The target is the transcriptional regulatory protein rosAr from Pseudomonadota, possibly just one domain of it: MIDRTESDYEMISLTADIVSAYVSNNPLPAAGLPDLIASVHSSLSGIGHPVSAEQPKQDPAVNPKRSVFPDHLICLEDGKKFKSLKRHLATYHGLTPDEYRVKWGLKADYPMVAPNYAAQRSALAKASGLGRKPSTKPVKKASKKSR

The starting binder is a nanobody: EVQLVESGGGVVQPGGSLRLSCAASGFLVGLSKMYWYRQAAGIERELIASIQPNGDTLYVKSVKGRFTISRDNSENTMYLQMNSLRAEDTGLYYCAKATLLLDDDDDDDDGFYFYWGQGTLVTVSS

Structure prediction before any mutation:
Amino acid sequence: MIDRTESDYEMISLTADIVSAYVSNNPLPAAGLPDLIASVHSSLSGIGHPVSAEQPKQDPAVNPKRSVFPDHLICLEDGKKFKSLKRHLATYHGLTPDEYRVKWGLKADYPMVAPNYAAQRSALAKASGLGRKPSTKPVKKASKKSR
Amino acid sequence: EVQLVESGGGVVQPGGSLRLSCAASGFLVGLSKMYWYRQAAGIERELIASIQPNGDTLYVKSVKGRFTISRDNSENTMYLQMNSLRAEDTGLYYCAKATLLLDDDDDDDDGFYFYWGQGTLVTVSS
Repeated sequence: MIDRTESDYEMISLTADIVSAYVSNNPLPAAGLPDLIASVHSSLSGIGHPVSAEQPKQDPAVNPKRSVFPDHLICLEDGKKFKSLKRHLATYHGLTPDEYRVKWGLKADYPMVAPNYAAQRSALAKASGLGRKPSTKPVKKASKKSR
Repeated sequence: EVQLVESGGGVVQPGGSLRLSCAASGFLVGLSKMYWYRQAAGIERELIASIQPNGDTLYVKSVKGRFTISRDNSENTMYLQMNSLRAEDTGLYYCAKATLLLDDDDDDDDGFYFYWGQGTLVTVSS
């Protein structure tokens, strides 16, 4: 059994040394420091083995043609079922919908929400009429201030 | 304030090359998810390439092997090297940054917000 505590301390120490050296010579807003620390730690974690130099050789968790069902989607990254993929991809895999589609060779119209769930949400929004009506032409890549 | 300024677009013959630049301010390119998108006339913007903070890259099939995304973190600048250009590569090329934003105020929000540049025009024609 490998002692993770000893390796973890070495990794933390190396990360701190690299980050400290970087900020000594480079102006960095304090808000950027946590991201720098995480990035260096991640990079170092990959060095102790043959680097995962082979990037997108990952096999999908299921057949992409069998990943869309009326009541759920199956995430190709990990095989788990969701009614909506967007938040799961962002939180656990760091992928936007566009990246996910490109990574797995999916069509631009590949759904991020299960068909029945999308229909249910649309019907609910119509029935409620409570909020502002949705924009009739949502721009997917709109500037700041949504849409 | 986050700003993205593209440059390097122009007119080039088929088979030619261009290098696009995206100068960023208000954030660190090396710590951000960065993207190149393009928009041909009458078509929605499409993702062309992305680069992650750890250096992993992703390319759409139509440009893989011809385009290379890269960055220079000391210059806070991202690049897109475009080789073997074709007429179908003609369009307005946008640099973009994605920020993770888990905001419960908008139930349609998928957790990412994008900042966009103004775009730089690439025309591939003889």

The site centres on the target's helical Asp98 and Glu99 and the loop just before them. Binder Lys33 forms a salt bridge with target Glu99, while Phe112, in the binder's CDR3 loop, lies against target Ala90 and Gly94 through Thr96. Numbering is sequential along each chain, and residues are the binder's unless marked as the target's. All structures and outcomes here are computed predictions, and none comes from an experiment.

Each candidate alters the template, the best design so far. The first carries Asp56Ile, Thr57Tyr, Asp103Phe and Phe114Trp, and computed binding goes up. The old CDR2 residues at 56 and 57 only graze Gln55, in a target loop. Now Ile56 rests on target Gln55 and Pro56, and Tyr57 pairs its backbone with target Ala53 and Gln55. Trp114 adds target Val139, while Phe103 finds no steady partner. The new hold on the loop plausibly contributes, and all four swaps enter the template.

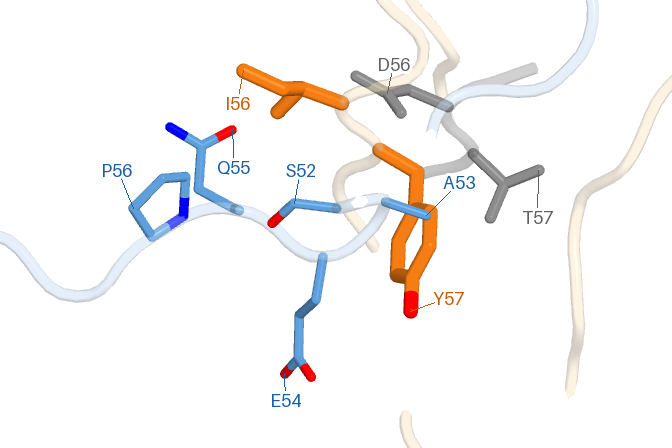
Thr57Tyr and Asp56Ile, with old side chains gray, new ones orange and target Ser52 through Pro56 blue. The close-ups each come from a single predicted structure, whose polar contacts are dashed; the discussion ignores those that don't recur across predictions.

Combining Lys33Ile, Tyr35Asn, Asp110Phe and Tyr113Ile sends computed binding sharply down. No reliable pose emerges, but isoleucine cannot reproduce Lys33's salt bridge to target Glu99 or its hydrogen bond to target Gly94, a likely cost.

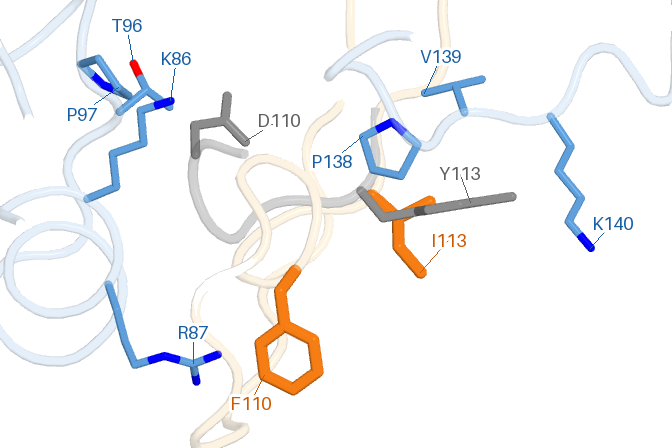
Asp110Phe and Tyr113Ile, overlaid on the template's pose, near target Lys86, Pro97 and Val139.

With Tyr35Lys, Asp104Gln and Tyr115Ile, computed binding holds about level. Position 35 trades a hydrogen bond to target Glu99 for one to target Thr96 and a salt bridge with target Asp98. The acidic patch seems to accept either partner, and the template stays.

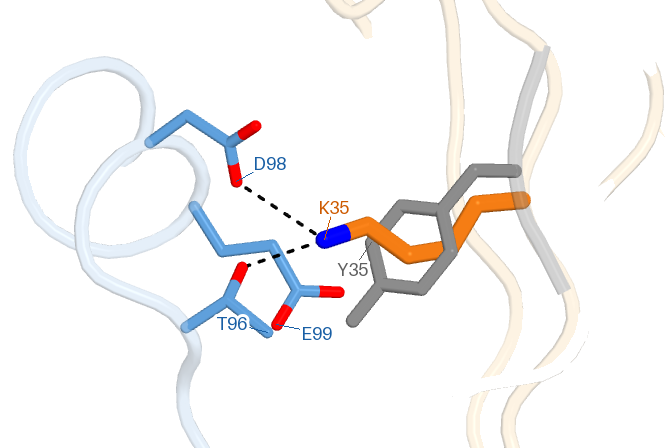
Tyr35Lys beside target Thr96, Asp98 and Glu99.

The pair Leu58Tyr and Asp106Glu is expected to hurt badly. Leu58 sits against target Glu99, Val102 and Lys103, whereas Asp106 only brushes target Arg87. A tyrosine ring may be too bulky here, though the candidate cannot be placed well enough to tell.

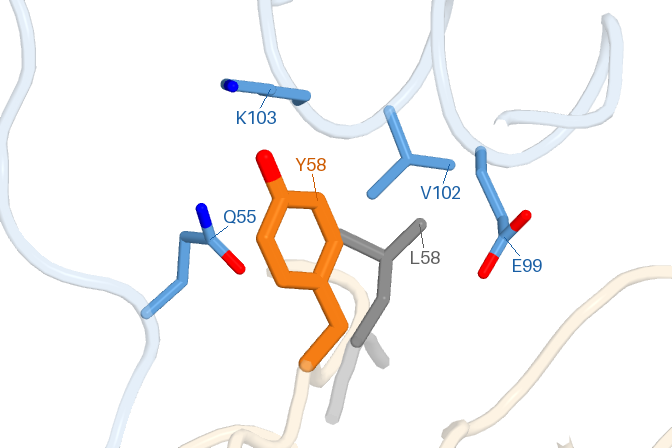
Leu58Tyr among target Gln55, Glu99, Val102 and Lys103.

Ile56Tyr, Asp107Asn, Asp110Ile and Phe112Ile leave computed binding essentially unchanged. Tyr56 adds target Ala53 and Ile110 reaches target Lys86 and Arg87, but salt bridges to target Arg121 disappear and Ile112 leaves target Ala90 and Leu95. Gains and losses may cancel, and nothing is kept.

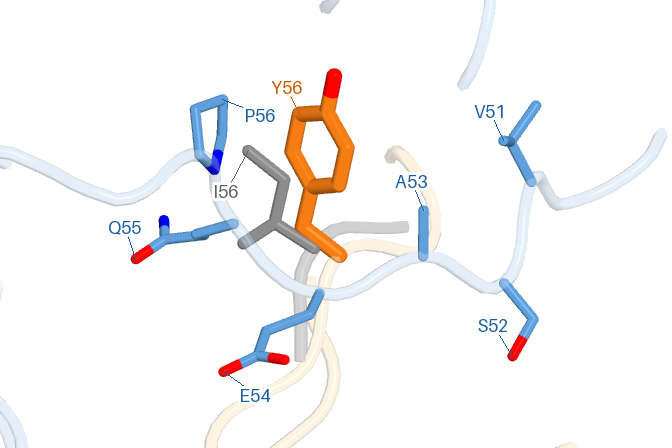
Ile56Tyr along target Val51 through Pro56.

Next come Lys33Glu, Tyr57Gln, Leu100Tyr and Leu101Arg, and computed binding falls steeply. Without a trustworthy pose, the cause is conjecture: Glu33 would put a negative charge beside target Glu99, and Gln57 lacks the ring that lay on target Ala53 and Glu54.

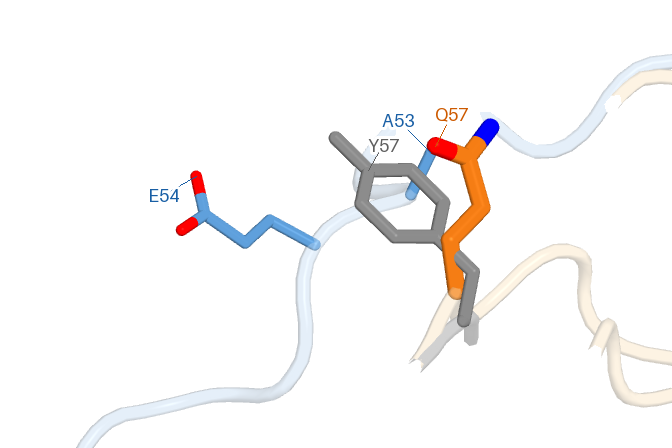
Tyr57Gln, overlaid on the template's pose, by target Ala53 and Glu54.

Tyr59Val with Tyr113Arg is expected to help. The contacts do not readily explain why: position 59 only skims target Val102 either way, and 113 has no steady partner. Nearby, Ile56 gains target Ala53, and Leu58 exchanges target Val102 for Gln55. Both swaps join the template.

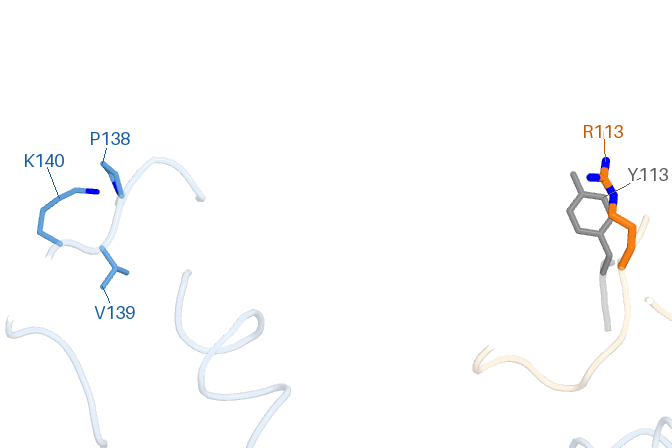
Tyr113Arg near target Pro138, Val139 and Lys140.

When Tyr57Thr accompanies Phe112Tyr, computed binding goes down. Tyr112 adds hydrogen bonds to the backbone of target Gly94 and Leu95, but Thr57 loses the backbone pairing and close fit along target Ser52 through Gln55. That loss may outweigh the new bonds, and the template stands.

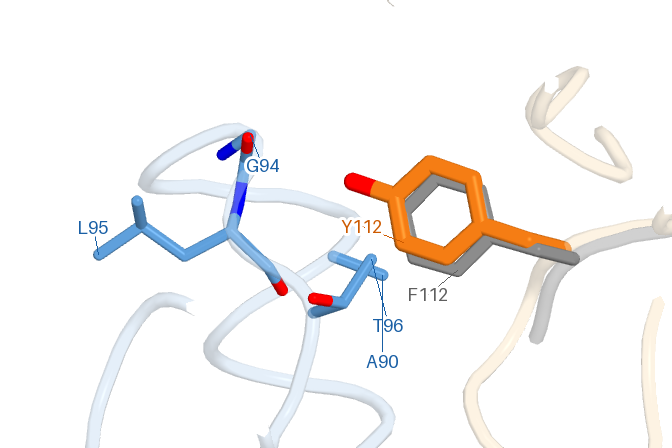
Phe112Tyr, with the template overlaid on the new pose, by target Ala90 and Gly94 through Thr96.

After Lys33Asn, Gln52Lys and Asp104Pro, computed binding goes up. Asn33 gives up the salt bridge to target Glu99 and the hydrogen bond to target Gly94's backbone, but Lys52 takes over both. Pro104 only grazes target Arg87. The positive charge can apparently come from either position, although no single swap can claim the gain. This candidate becomes the template.

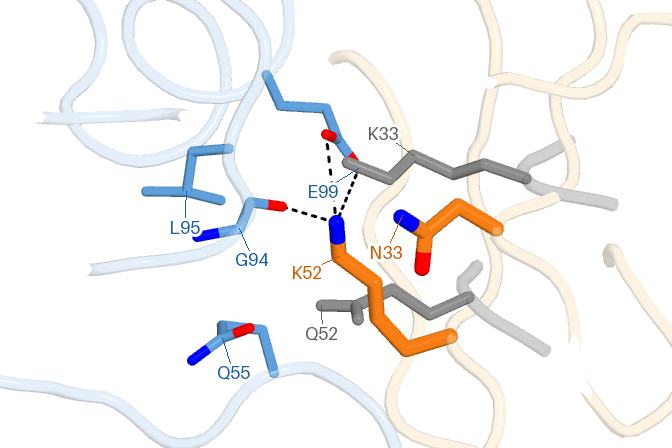
Lys33Asn and Gln52Lys near target Gln55, Gly94, Leu95 and Glu99.

Asn54Met plus Tyr57Lys drives computed binding far down. Met54 reaches target Ser42, but Lys57 scarcely meets the loop that tyrosine held, and Gly55 and Ile56 let go of target Ala53. Even beside acidic target Glu54, a positive charge seems a poor substitute for the ring.

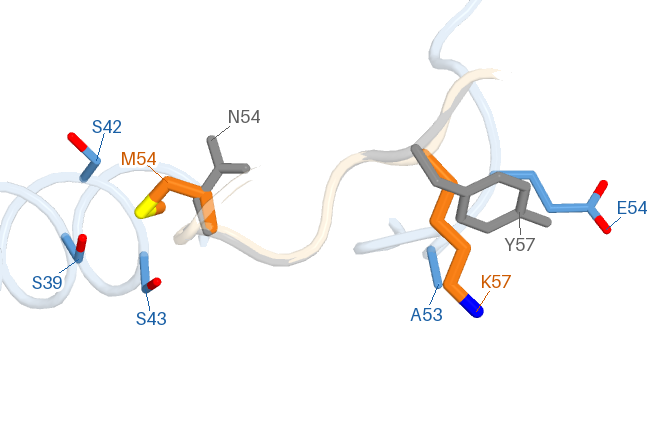
Tyr57Lys and Asn54Met, with the template overlaid on the new pose, near target Ser42, Ala53 and Glu54.

A candidate bearing Ile56Asp, Tyr57Thr and Phe112Tyr is expected to hurt greatly. Tyr112 again bonds to target Leu95's backbone, while positions 55 to 57 all but release the target loop. The drop exceeds that of the earlier Tyr57Thr and Phe112Tyr pair, suggesting that Ile56 matters, although the templates differ.

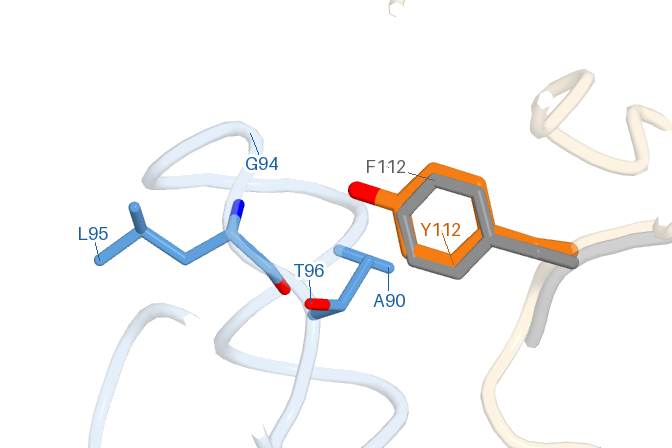
Phe112Tyr, with the template overlaid on the new pose, beside target Ala90, Gly94, Leu95 and Thr96.

Tyr57Thr and Phe103Asp together lower computed binding. Here Thr57 keeps the backbone pairing but no longer lies against target Ser52 and Glu54, and Ile56 slips off target Ala53. Position 103 has no steady partner in either form, so the missing ring is the likelier cause.

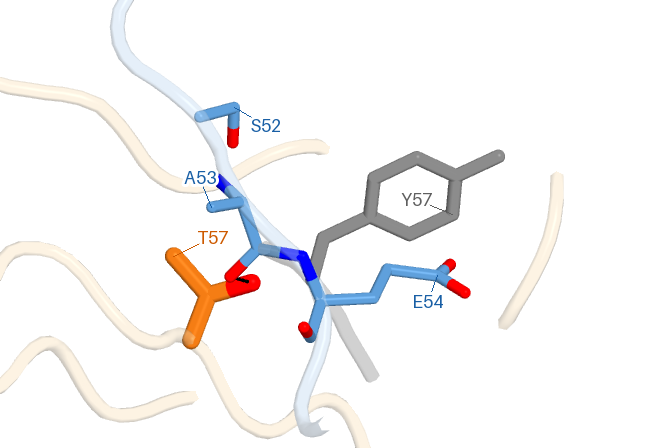
Tyr57Thr beside target Ser52, Ala53 and Glu54.

With Leu31Ala and Ser50His, computed binding goes down. Ala31, in CDR1, loses leucine's contact with target Ile47, and His50 touches target Glu99 without serine's hydrogen bond. Either change could be responsible.

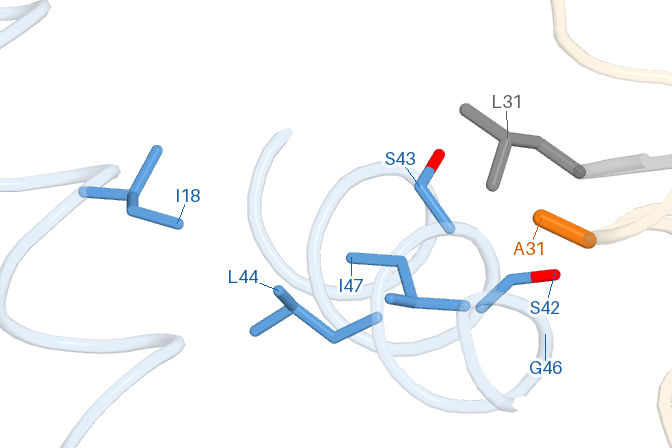
Leu31Ala near target Ser43, Leu44 and Ile47.

Leu58Ser, Asp107Glu and Phe112Asn are expected to hurt severely. Ser58 leaves target Glu99 and Lys103, Asn112 leaves target Ala90 and Leu95, and Ser50 loses its bond to target Glu99. Asp107 had only brushed target Arg121, so replacing two hydrophobic side chains with smaller polar ones probably does the damage.

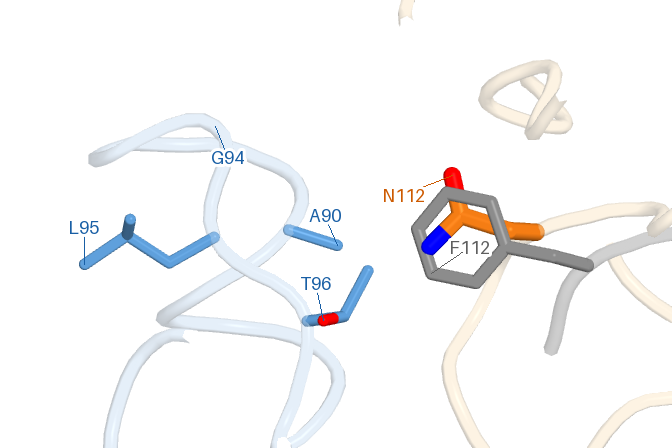
Phe112Asn by target Ala90 and Gly94 through Thr96.

The set Gly55Lys, Ile56Leu, Leu102Ala and Asp108Thr brings computed binding down. Lys55 retains the backbone bond to target Ala53 and adds target Val51, Leu56 adds target Pro56, and the other two positions have no steady partners. The pose moves, but these contacts do not account for the decline.

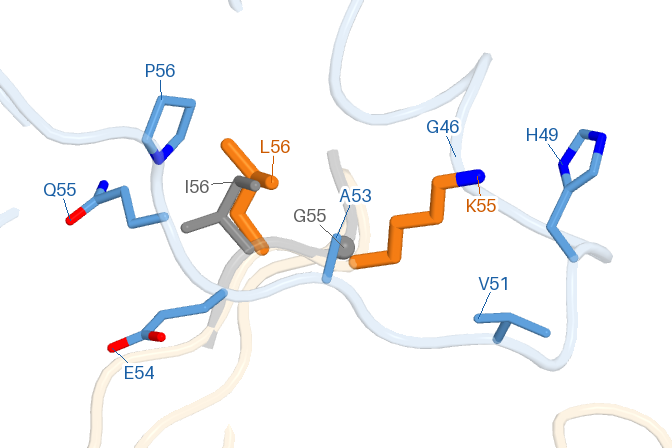
Ile56Leu and Gly55Lys along target Val51 and Ala53 through Pro56.

For Phe112Leu with Trp114Glu, computed binding drops a long way. Leu112 keeps target Ala90 and gains target Lys86 but leaves target Leu95 and Thr96, and Glu114 also loses target Thr96. Removing both rings from around that threonine is a plausible cause.

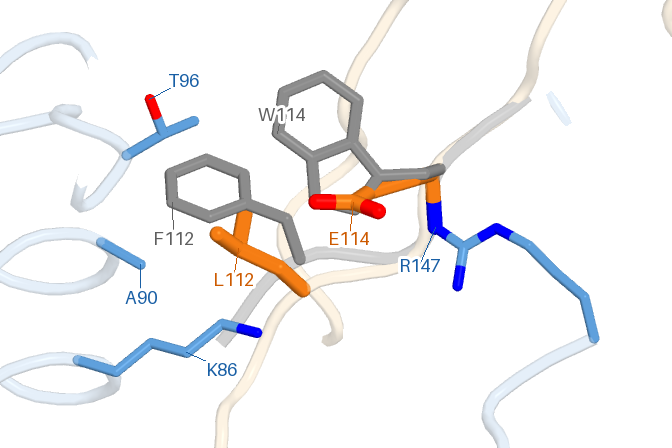
Phe112Leu and Trp114Glu, with the template overlaid on the new pose, near target Lys86, Ala90, Thr96 and Arg147.

Ile56Ala, Tyr57Thr and Trp114Phe push computed binding sharply down. Phe114 still rests on target Thr96, whereas Ala56 and Thr57 largely lose the target loop and Gly55's backbone bond goes too. This points toward the CDR2 swaps.

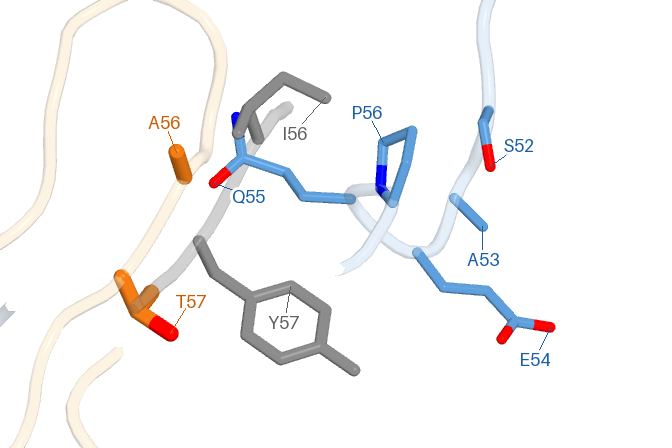
Tyr57Thr and Ile56Ala along target Ser52 through Pro56.

Making Ile56Asp, Tyr57Thr, Thr99Val and Leu100Pro together is expected to hurt badly. Val99 finds target Pro34, but Pro100 only skims target Ala90, and neither 56 nor 57 keeps a steady contact. Release of the target loop is again the likely cost.

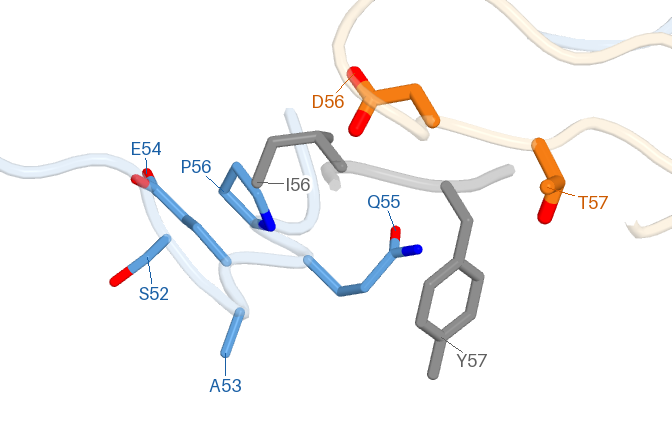
Tyr57Thr and Ile56Asp along target Ser52 through Pro56.

The best design is the template carrying Lys33Asn, Gln52Lys, Asp56Ile, Thr57Tyr, Tyr59Val, Asp103Phe, Asp104Pro, Tyr113Arg and Phe114Trp. Its computed binding is far above the starting binder's, and its interface is predicted with moderate confidence.

Its sequence is: EVQLVESGGGVVQPGGSLRLSCAASGFLVGLSNMYWYRQAAGIERELIASIKPNGIYLVVKSVKGRFTISRDNSENTMYLQMNSLRAEDTGLYYCAKATLLLFPDDDDDDGFRWYWGQGTLVTVSS

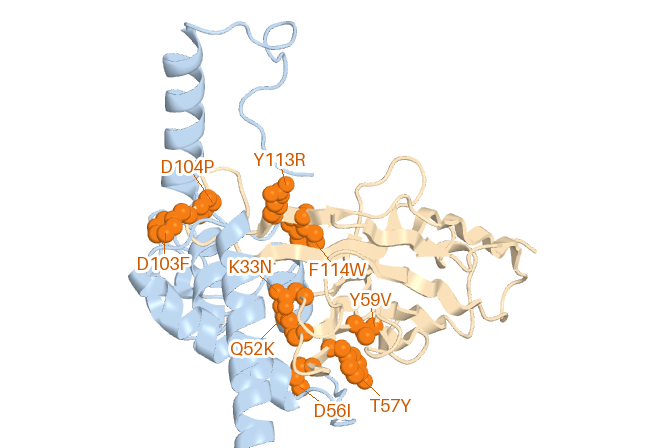
The final complex, with the target pale blue, the binder pale orange and side chains that differ from the start as orange spheres.

The predictions favor a binder that holds three parts of this target. Along target Ser52 through Gln55, they favor backbone pairing from binder positions 55 and 57, a sizeable hydrophobic residue such as isoleucine at 56, and tyrosine at 57. Every candidate that replaces that tyrosine has lower computed binding, though none replaces it alone.

At the target's acidic Asp98 and Glu99, they favor a lysine, best placed at 52 among these candidates, with hydrogen bond donors at 35, 37 and 50 and leucine at 58. Over target Ala90, Leu95 and Thr96, they favor hydrophobic cover from Leu100 and rings at 112 and 114, although isoleucine at 112 is tolerated in one combination.

They disfavor small or acidic residues at 56, smaller polar or charged ones at 57, tyrosine or serine at 58, losing the lysine beside target Glu99 without a replacement, and stripping the rings from both 112 and 114. Because every candidate combines swaps, each of these preferences remains an inference.